Nanobody mutations against a Variovorax CdiI immunity protein

The target was a CdiI immunity protein domain-containing protein from an unclassified Variovorax.

Target sequence, possibly a single domain of the protein: MTELRYLDFDYSEDTEGHGTFDAMASTTPEKTHEVLAEIEQVLAWAQATFPDGRGALDDCATWDYDLQQTRETPRFDTVTFSLVGTEDFCTALRERFALD

Starting nanobody (the binder), numbered sequentially along the chain: QVQLVESGGGSVQAGGSLRLSCVASGDTSGIFQYGWFRQAPGKEREGVAALFKSLGYGYYADSVKGRFTVSLDNAKNTVYLQMNSLKPEDTALYYCAASERPGADGDGPDDYAYWGQGTQVTVSA

All structures and all shifts in binding described here came from prediction, and none from experiment.

The first variant combined F52W and K53H in the binder's CDR2, and it ranked far worse than the starting design. F52 had rested against L36, A37 and E40 on a target helix, while K53 had only grazed target E40. The variant could not be placed on the target with confidence, so its contacts were unknown, and the pairing left open which mutation was responsible.

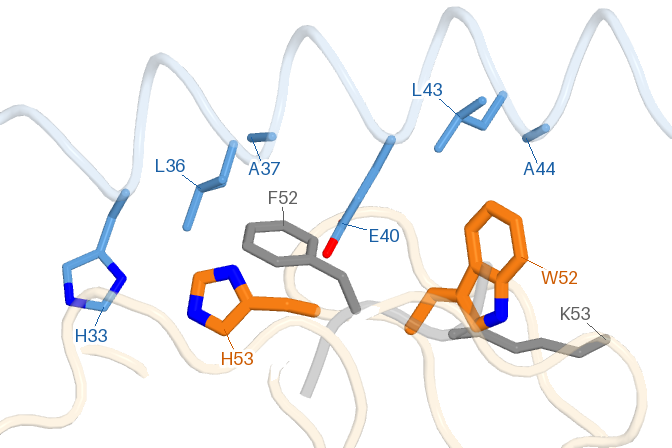
Close-up of F52W and K53H, with old side chains in gray, new ones in orange and target residues, including L36, A37 and E40, in blue. Each close-up shows one of several predicted models, with close polar atoms joined by dashes; the discussion ignores those that don't recur across predictions.

F52W alone ranked worse than the starting design. The phenylalanine's fit against target L36, A37 and E40 again gave way to an uncertain pose. Tryptophan was therefore harmful even with K53 intact, perhaps because its larger ring sat less well against the helix.

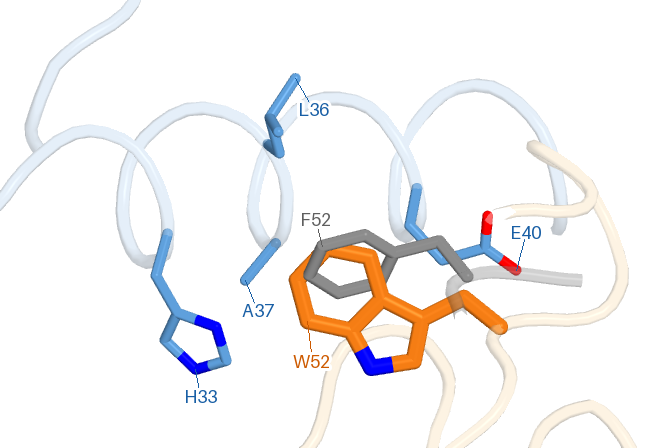
Close-up of F52W with target H33, L36, A37 and E40.

G103S, in CDR3, left the ranking about the same and was not kept. The glycine had brushed target A37, and the serine came only lightly against target H33. Such marginal contact suggested a position at the rim of the interface, where a small side chain made little difference.

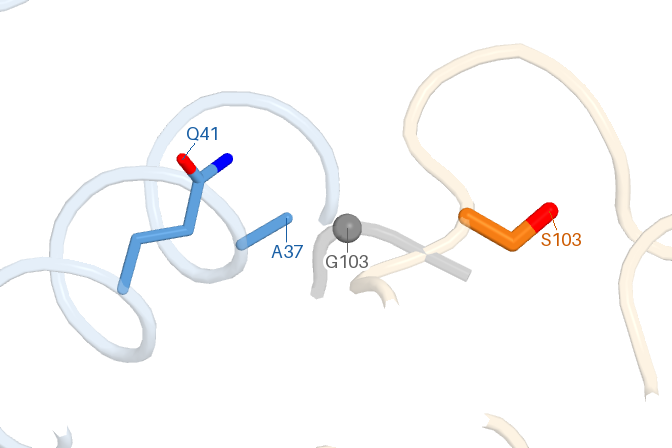
Close-up of G103S with target A37 and Q41.

With F32M in CDR1 and L55Y in CDR2, the nanobody ranked far worse. F32 had lain against target A44. L55 had nestled among target L36, I39, E40 and L43, with a backbone hydrogen bond to E40. No reliable pose emerged for the variant. A bulky, polar-tipped tyrosine may have suited that largely hydrophobic patch poorly, but its effect could not be separated from that of F32M.

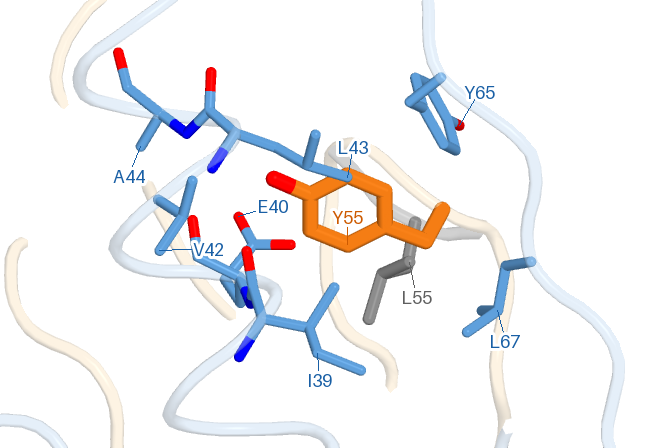
Close-up of L55Y, laid onto the earlier design's pose, with target residues including I39, E40, L43, Y65 and L67.

S54T, in CDR2, ranked better and became the working design. Threonine preserved the serine's backbone and side-chain hydrogen bonding to target E40 and added packing against target L43. Binder F52 also picked up contact with target H33. The likely advantage was that threonine kept a hydroxyl for the glutamate while offering a methyl group to the neighboring leucine.

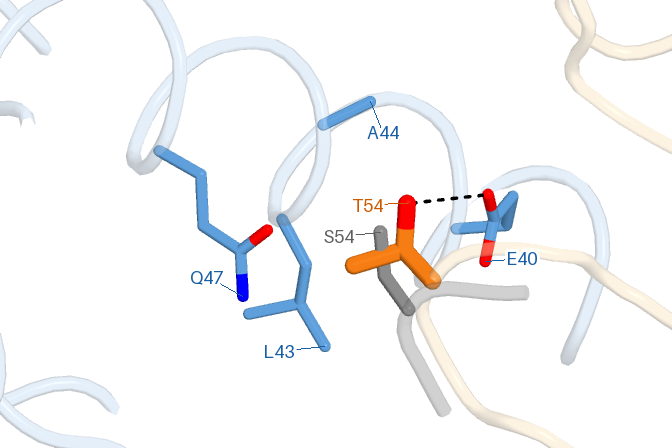
Close-up of S54T with target E40, L43, A44 and Q47.

The next variant paired F32L in CDR1 with Y57I in CDR2 and ranked better than the working design, so both mutations were carried forward. In the S54T design, F32 had touched target Q41 and A44, whereas L32 leaned on target E40. I57 retained the tyrosine's contact with target L36 but gave up its hydrogen bond to target Q69. Smaller aliphatic side chains may have fitted the helix more comfortably, though neither mutation could be credited individually.

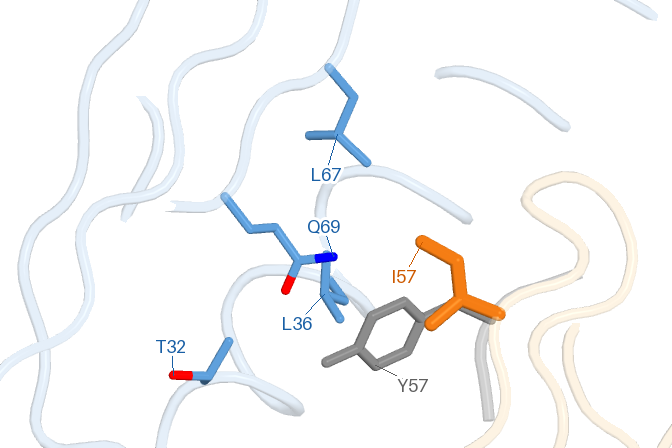
Close-up of Y57I with target T32, L36, L67 and Q69.

Introduced into this updated working design, F52W ranked far worse. The tryptophan still met target L36, A37 and E40, but it lacked the phenylalanine's contact with target H33, and binder D105 in CDR3 lost its hydrogen bond to that histidine. The larger ring appeared to disturb the interface beyond its own position.

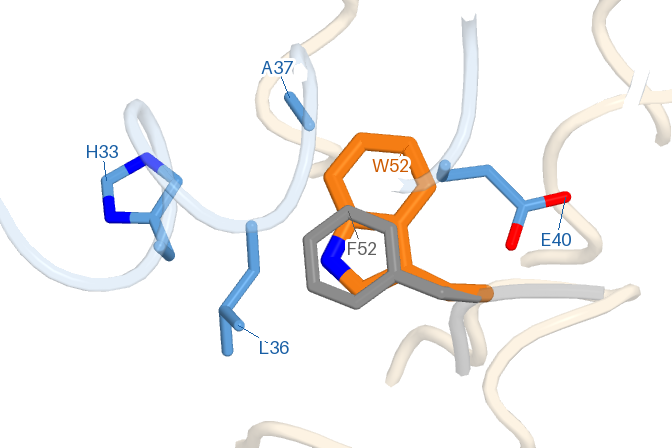
Close-up of F52W beside target H33, L36, A37 and E40.

L55F ranked far worse than the working design. The leucine had fitted against target L36, I39, E40 and L43, while the phenylalanine variant had no dependable placement. Since phenylalanine is also hydrophobic, the trouble probably lay in its size and flat shape, a reading consistent with the earlier variant containing L55Y.

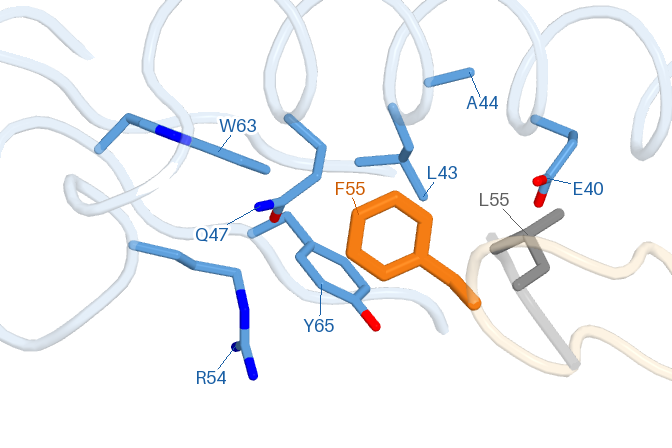
Close-up of L55F with target residues including E40, L43, W63 and Y65.

Together, the CDR2 mutations F52I and T54N gave a variant that ranked far worse. They removed the aromatic ring that had covered target H33, L36, A37 and E40, along with the threonine that had bonded to target E40 and touched L43. The resulting complex was too uncertain to show what the replacements did, or which of them mattered more.

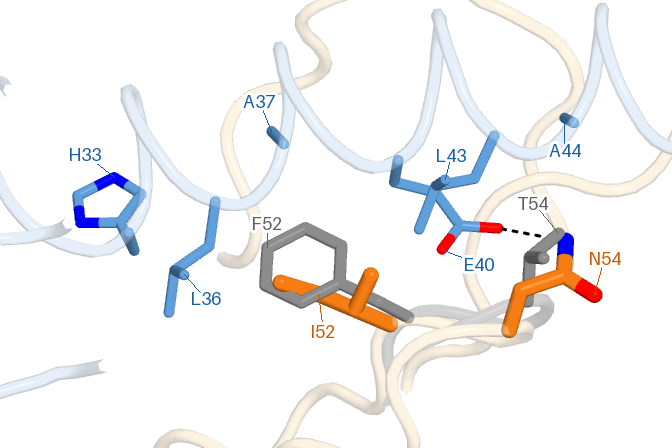
Close-up of F52I and T54N with target residues including H33, L36, E40 and L43.

The variant carrying L55I ranked worse. Isoleucine kept the backbone hydrogen bond to target E40 and the contact with target L36, and it reached target L67, but the leucine's packing against I39, E40 and L43 disappeared. The two side chains are the same size, so branching closer to the backbone was the likely cause of the poorer fit.

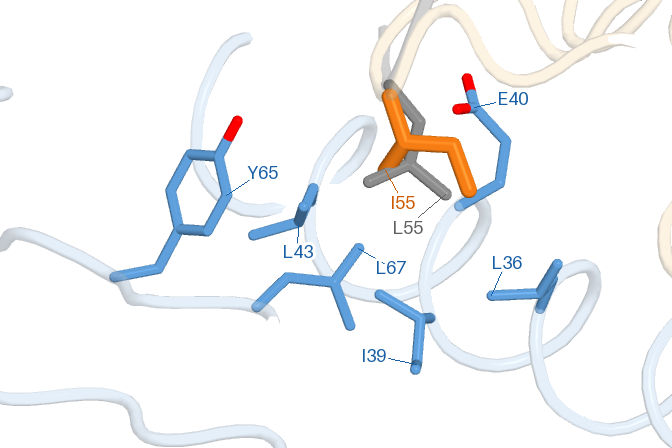
Close-up of L55I with target L36, I39, E40, L43, Y65 and L67.

Y59H, in CDR2, ranked about level with the working design and was not adopted. Histidine lay against target H33 as tyrosine had, and also formed a hydrogen bond to it. Meanwhile binder D105 lost its own hydrogen bond to H33 and instead rested against target H33 and E34. The new bond may simply have offset the lost one.

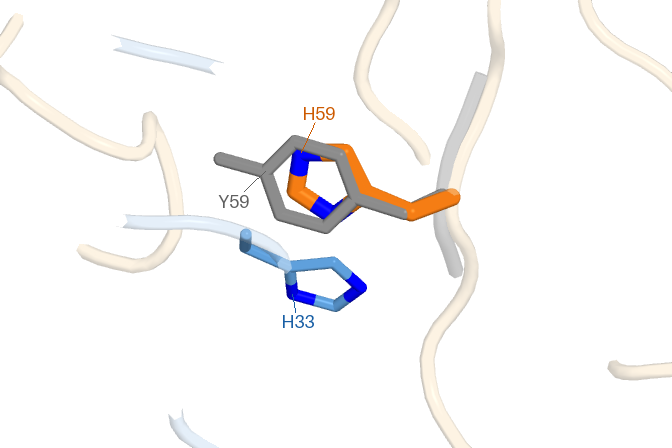
Close-up of Y59H with target H33.

G103D, in CDR3, ranked better and joined the working design. The glycine had made only glancing contact with target A37 and Q41, and the aspartate had no consistent partner on the target, so its direct contacts did not explain the gain. Binder D105 did acquire packing against target H33. Replacing a flexible glycine might have favored a useful loop shape, although serine at this position had made no clear difference in the starting design.

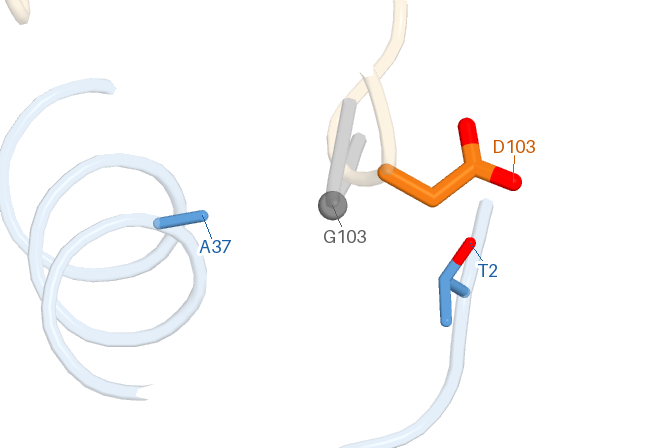
Close-up of G103D with target T2 and A37.

Combining L55I with the CDR3 mutation P102A produced a variant that ranked far worse. I55 again exchanged packing against target I39, E40 and L43 for contact with L67. A102 touched target A37 and E40 as well as Q41, the proline's partner. Elsewhere, binder Y59 gained a hydrogen bond to target H33, and binder L32 came away from target E40. L55I had already been unfavorable alone, but this variant did not isolate the alanine's share.

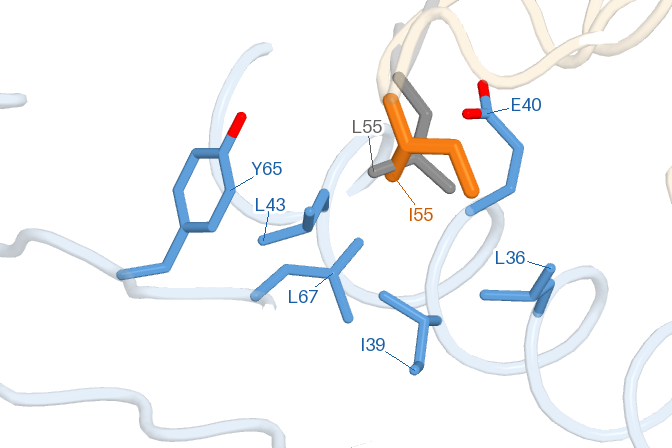
Close-up of L55I among target L36, I39, E40, L43, Y65 and L67.

With T54F, the design ranked far worse. The backbone hydrogen bond to target E40 survived, and the ring spread over target E40, A44 and Q47, while binder K53 gained a backbone hydrogen bond to E40. However, the threonine's side-chain bond to E40 and its contact with target L43 were gone. Covering a carboxylate with a nonpolar ring while removing its hydroxyl partner probably cost more than the new packing returned.

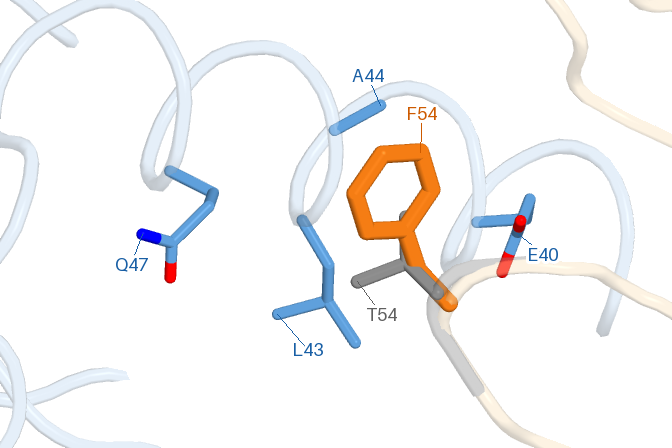
Close-up of T54F with target E40, L43, A44 and Q47.

K53T ranked worse than the working design. Threonine formed a hydrogen bond to target E40, which the lysine had scarcely reached. Around it, binder L32 shifted from target E40 to A44, binder P102 gained contact with target A37 and E40, and binder D105 lost its hydrogen bond to target H33. That rearrangement, or the removal of a positive charge near an acidic target residue, may have outweighed the new bond.

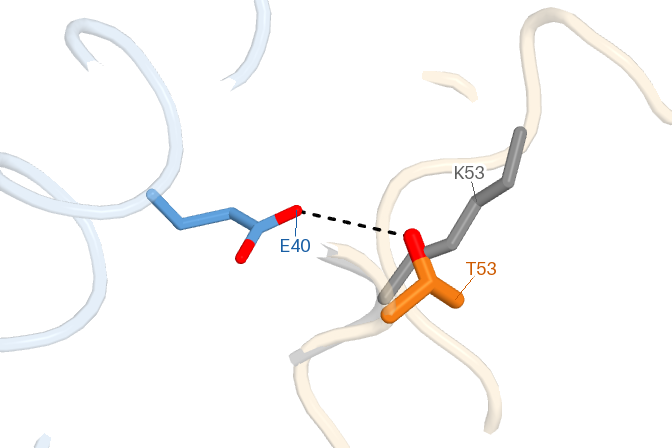
Close-up of K53T with target E40.

T54S, a return to the starting residue, ranked worse. Serine maintained the hydrogen bonding to target E40 but did not reach target L43, and binder D105 lost both its bond and its packing with target H33. The result mirrored the earlier gain from S54T and supported the inference that the threonine's methyl group was useful.

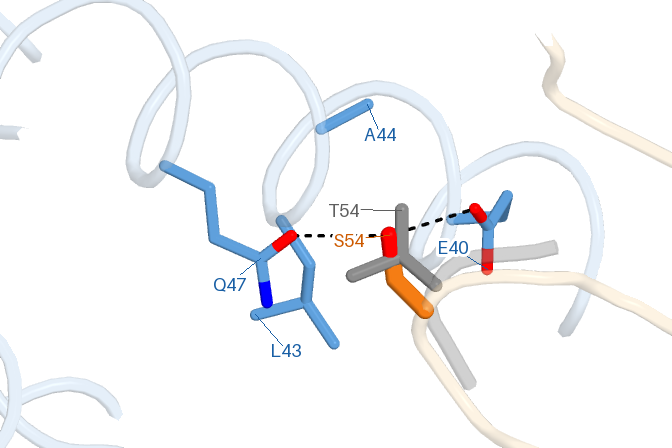
Close-up of T54S with target E40, L43, A44 and Q47.

On its own, P102A ranked worse. The proline had sat against target Q41, whereas the alanine settled on target A37 and E40. Binder L32 lost contact with target E40, and binder D105 no longer bonded to or lay against target H33. Proline restricts the backbone, so it may have held CDR3 in a shape that supported these other contacts.

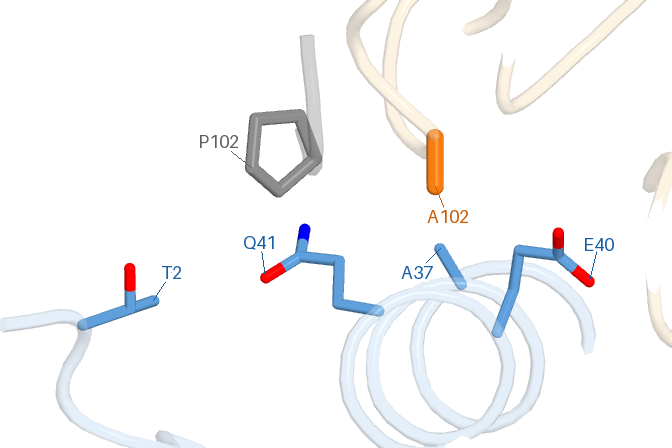
Close-up of P102A with target T2, A37, E40 and Q41.

F52W, now in the working design that included G103D, ranked far worse. Tryptophan touched the same target residues as phenylalanine, namely H33, L36, A37 and E40. The losses fell on other binder residues: I57 parted from target L36, and D105 lost its hydrogen bond and packing with target H33. As before, the extra bulk seemed to be accommodated at the expense of the surrounding interface.

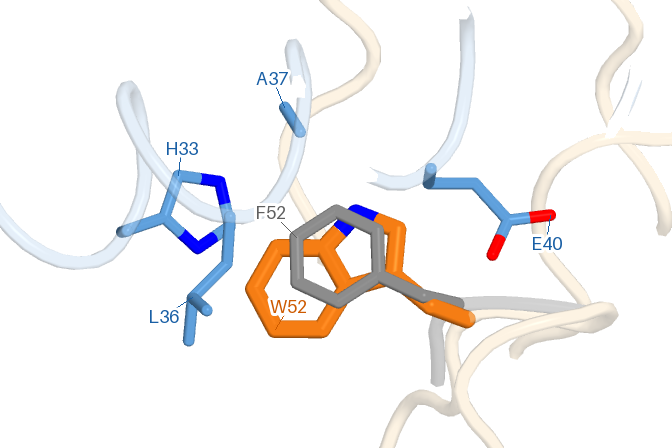
Close-up of F52W alongside target H33, L36, A37 and E40.

The best design overall carried F32L, S54T, Y57I and G103D. It ranked far better than the starting nanobody, and its interface was predicted with confidence.

Final sequence: QVQLVESGGGSVQAGGSLRLSCVASGDTSGILQYGWFRQAPGKEREGVAALFKTLGIGYYADSVKGRFTVSLDNAKNTVYLQMNSLKPEDTALYYCAASERPDADGDGPDDYAYWGQGTQVTVSA

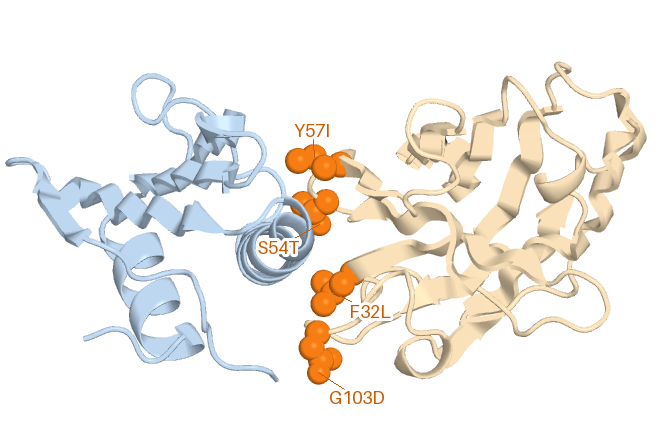
The whole final complex, with the target in pale blue, the binder in pale orange and the side chains that differ from the start as orange spheres.

Taken together, the predictions favored a binder whose CDR2 fitted closely along the target helix from H33 to L43, matching its hydrophobic side chains while supplying hydrogen bonds to E40. Binder positions 52, 54 and 55 carried the core of that interface. Position 52 did best with phenylalanine, lying across target H33, L36, A37 and E40. Position 54 favored threonine, with a hydroxyl for target E40 and a methyl for L43. Position 55 favored leucine, which reached target I39 and L43 where isoleucine did not.

Around that core, the predictions preferred the aliphatic pair L32 and I57, tested only together, along with lysine at binder position 53 and proline at 102. Aspartate was favored at 103 for reasons that remained unclear, and either tyrosine or histidine served at 59. Binder D105 was never mutated, but its hydrogen bond to target H33 was lost in several variants that ranked worse. That contact looked worth preserving, even though D105 sat near the like charge of target E34.

The changes to avoid, according to the predictions, were tryptophan at binder position 52, phenylalanine at 54, an aromatic ring or isoleucine at 55, threonine at 53 and alanine at 102. Several of these made new contacts and still ranked worse, so an added contact was a poor guide to predicted affinity when it came at the cost of the existing fit.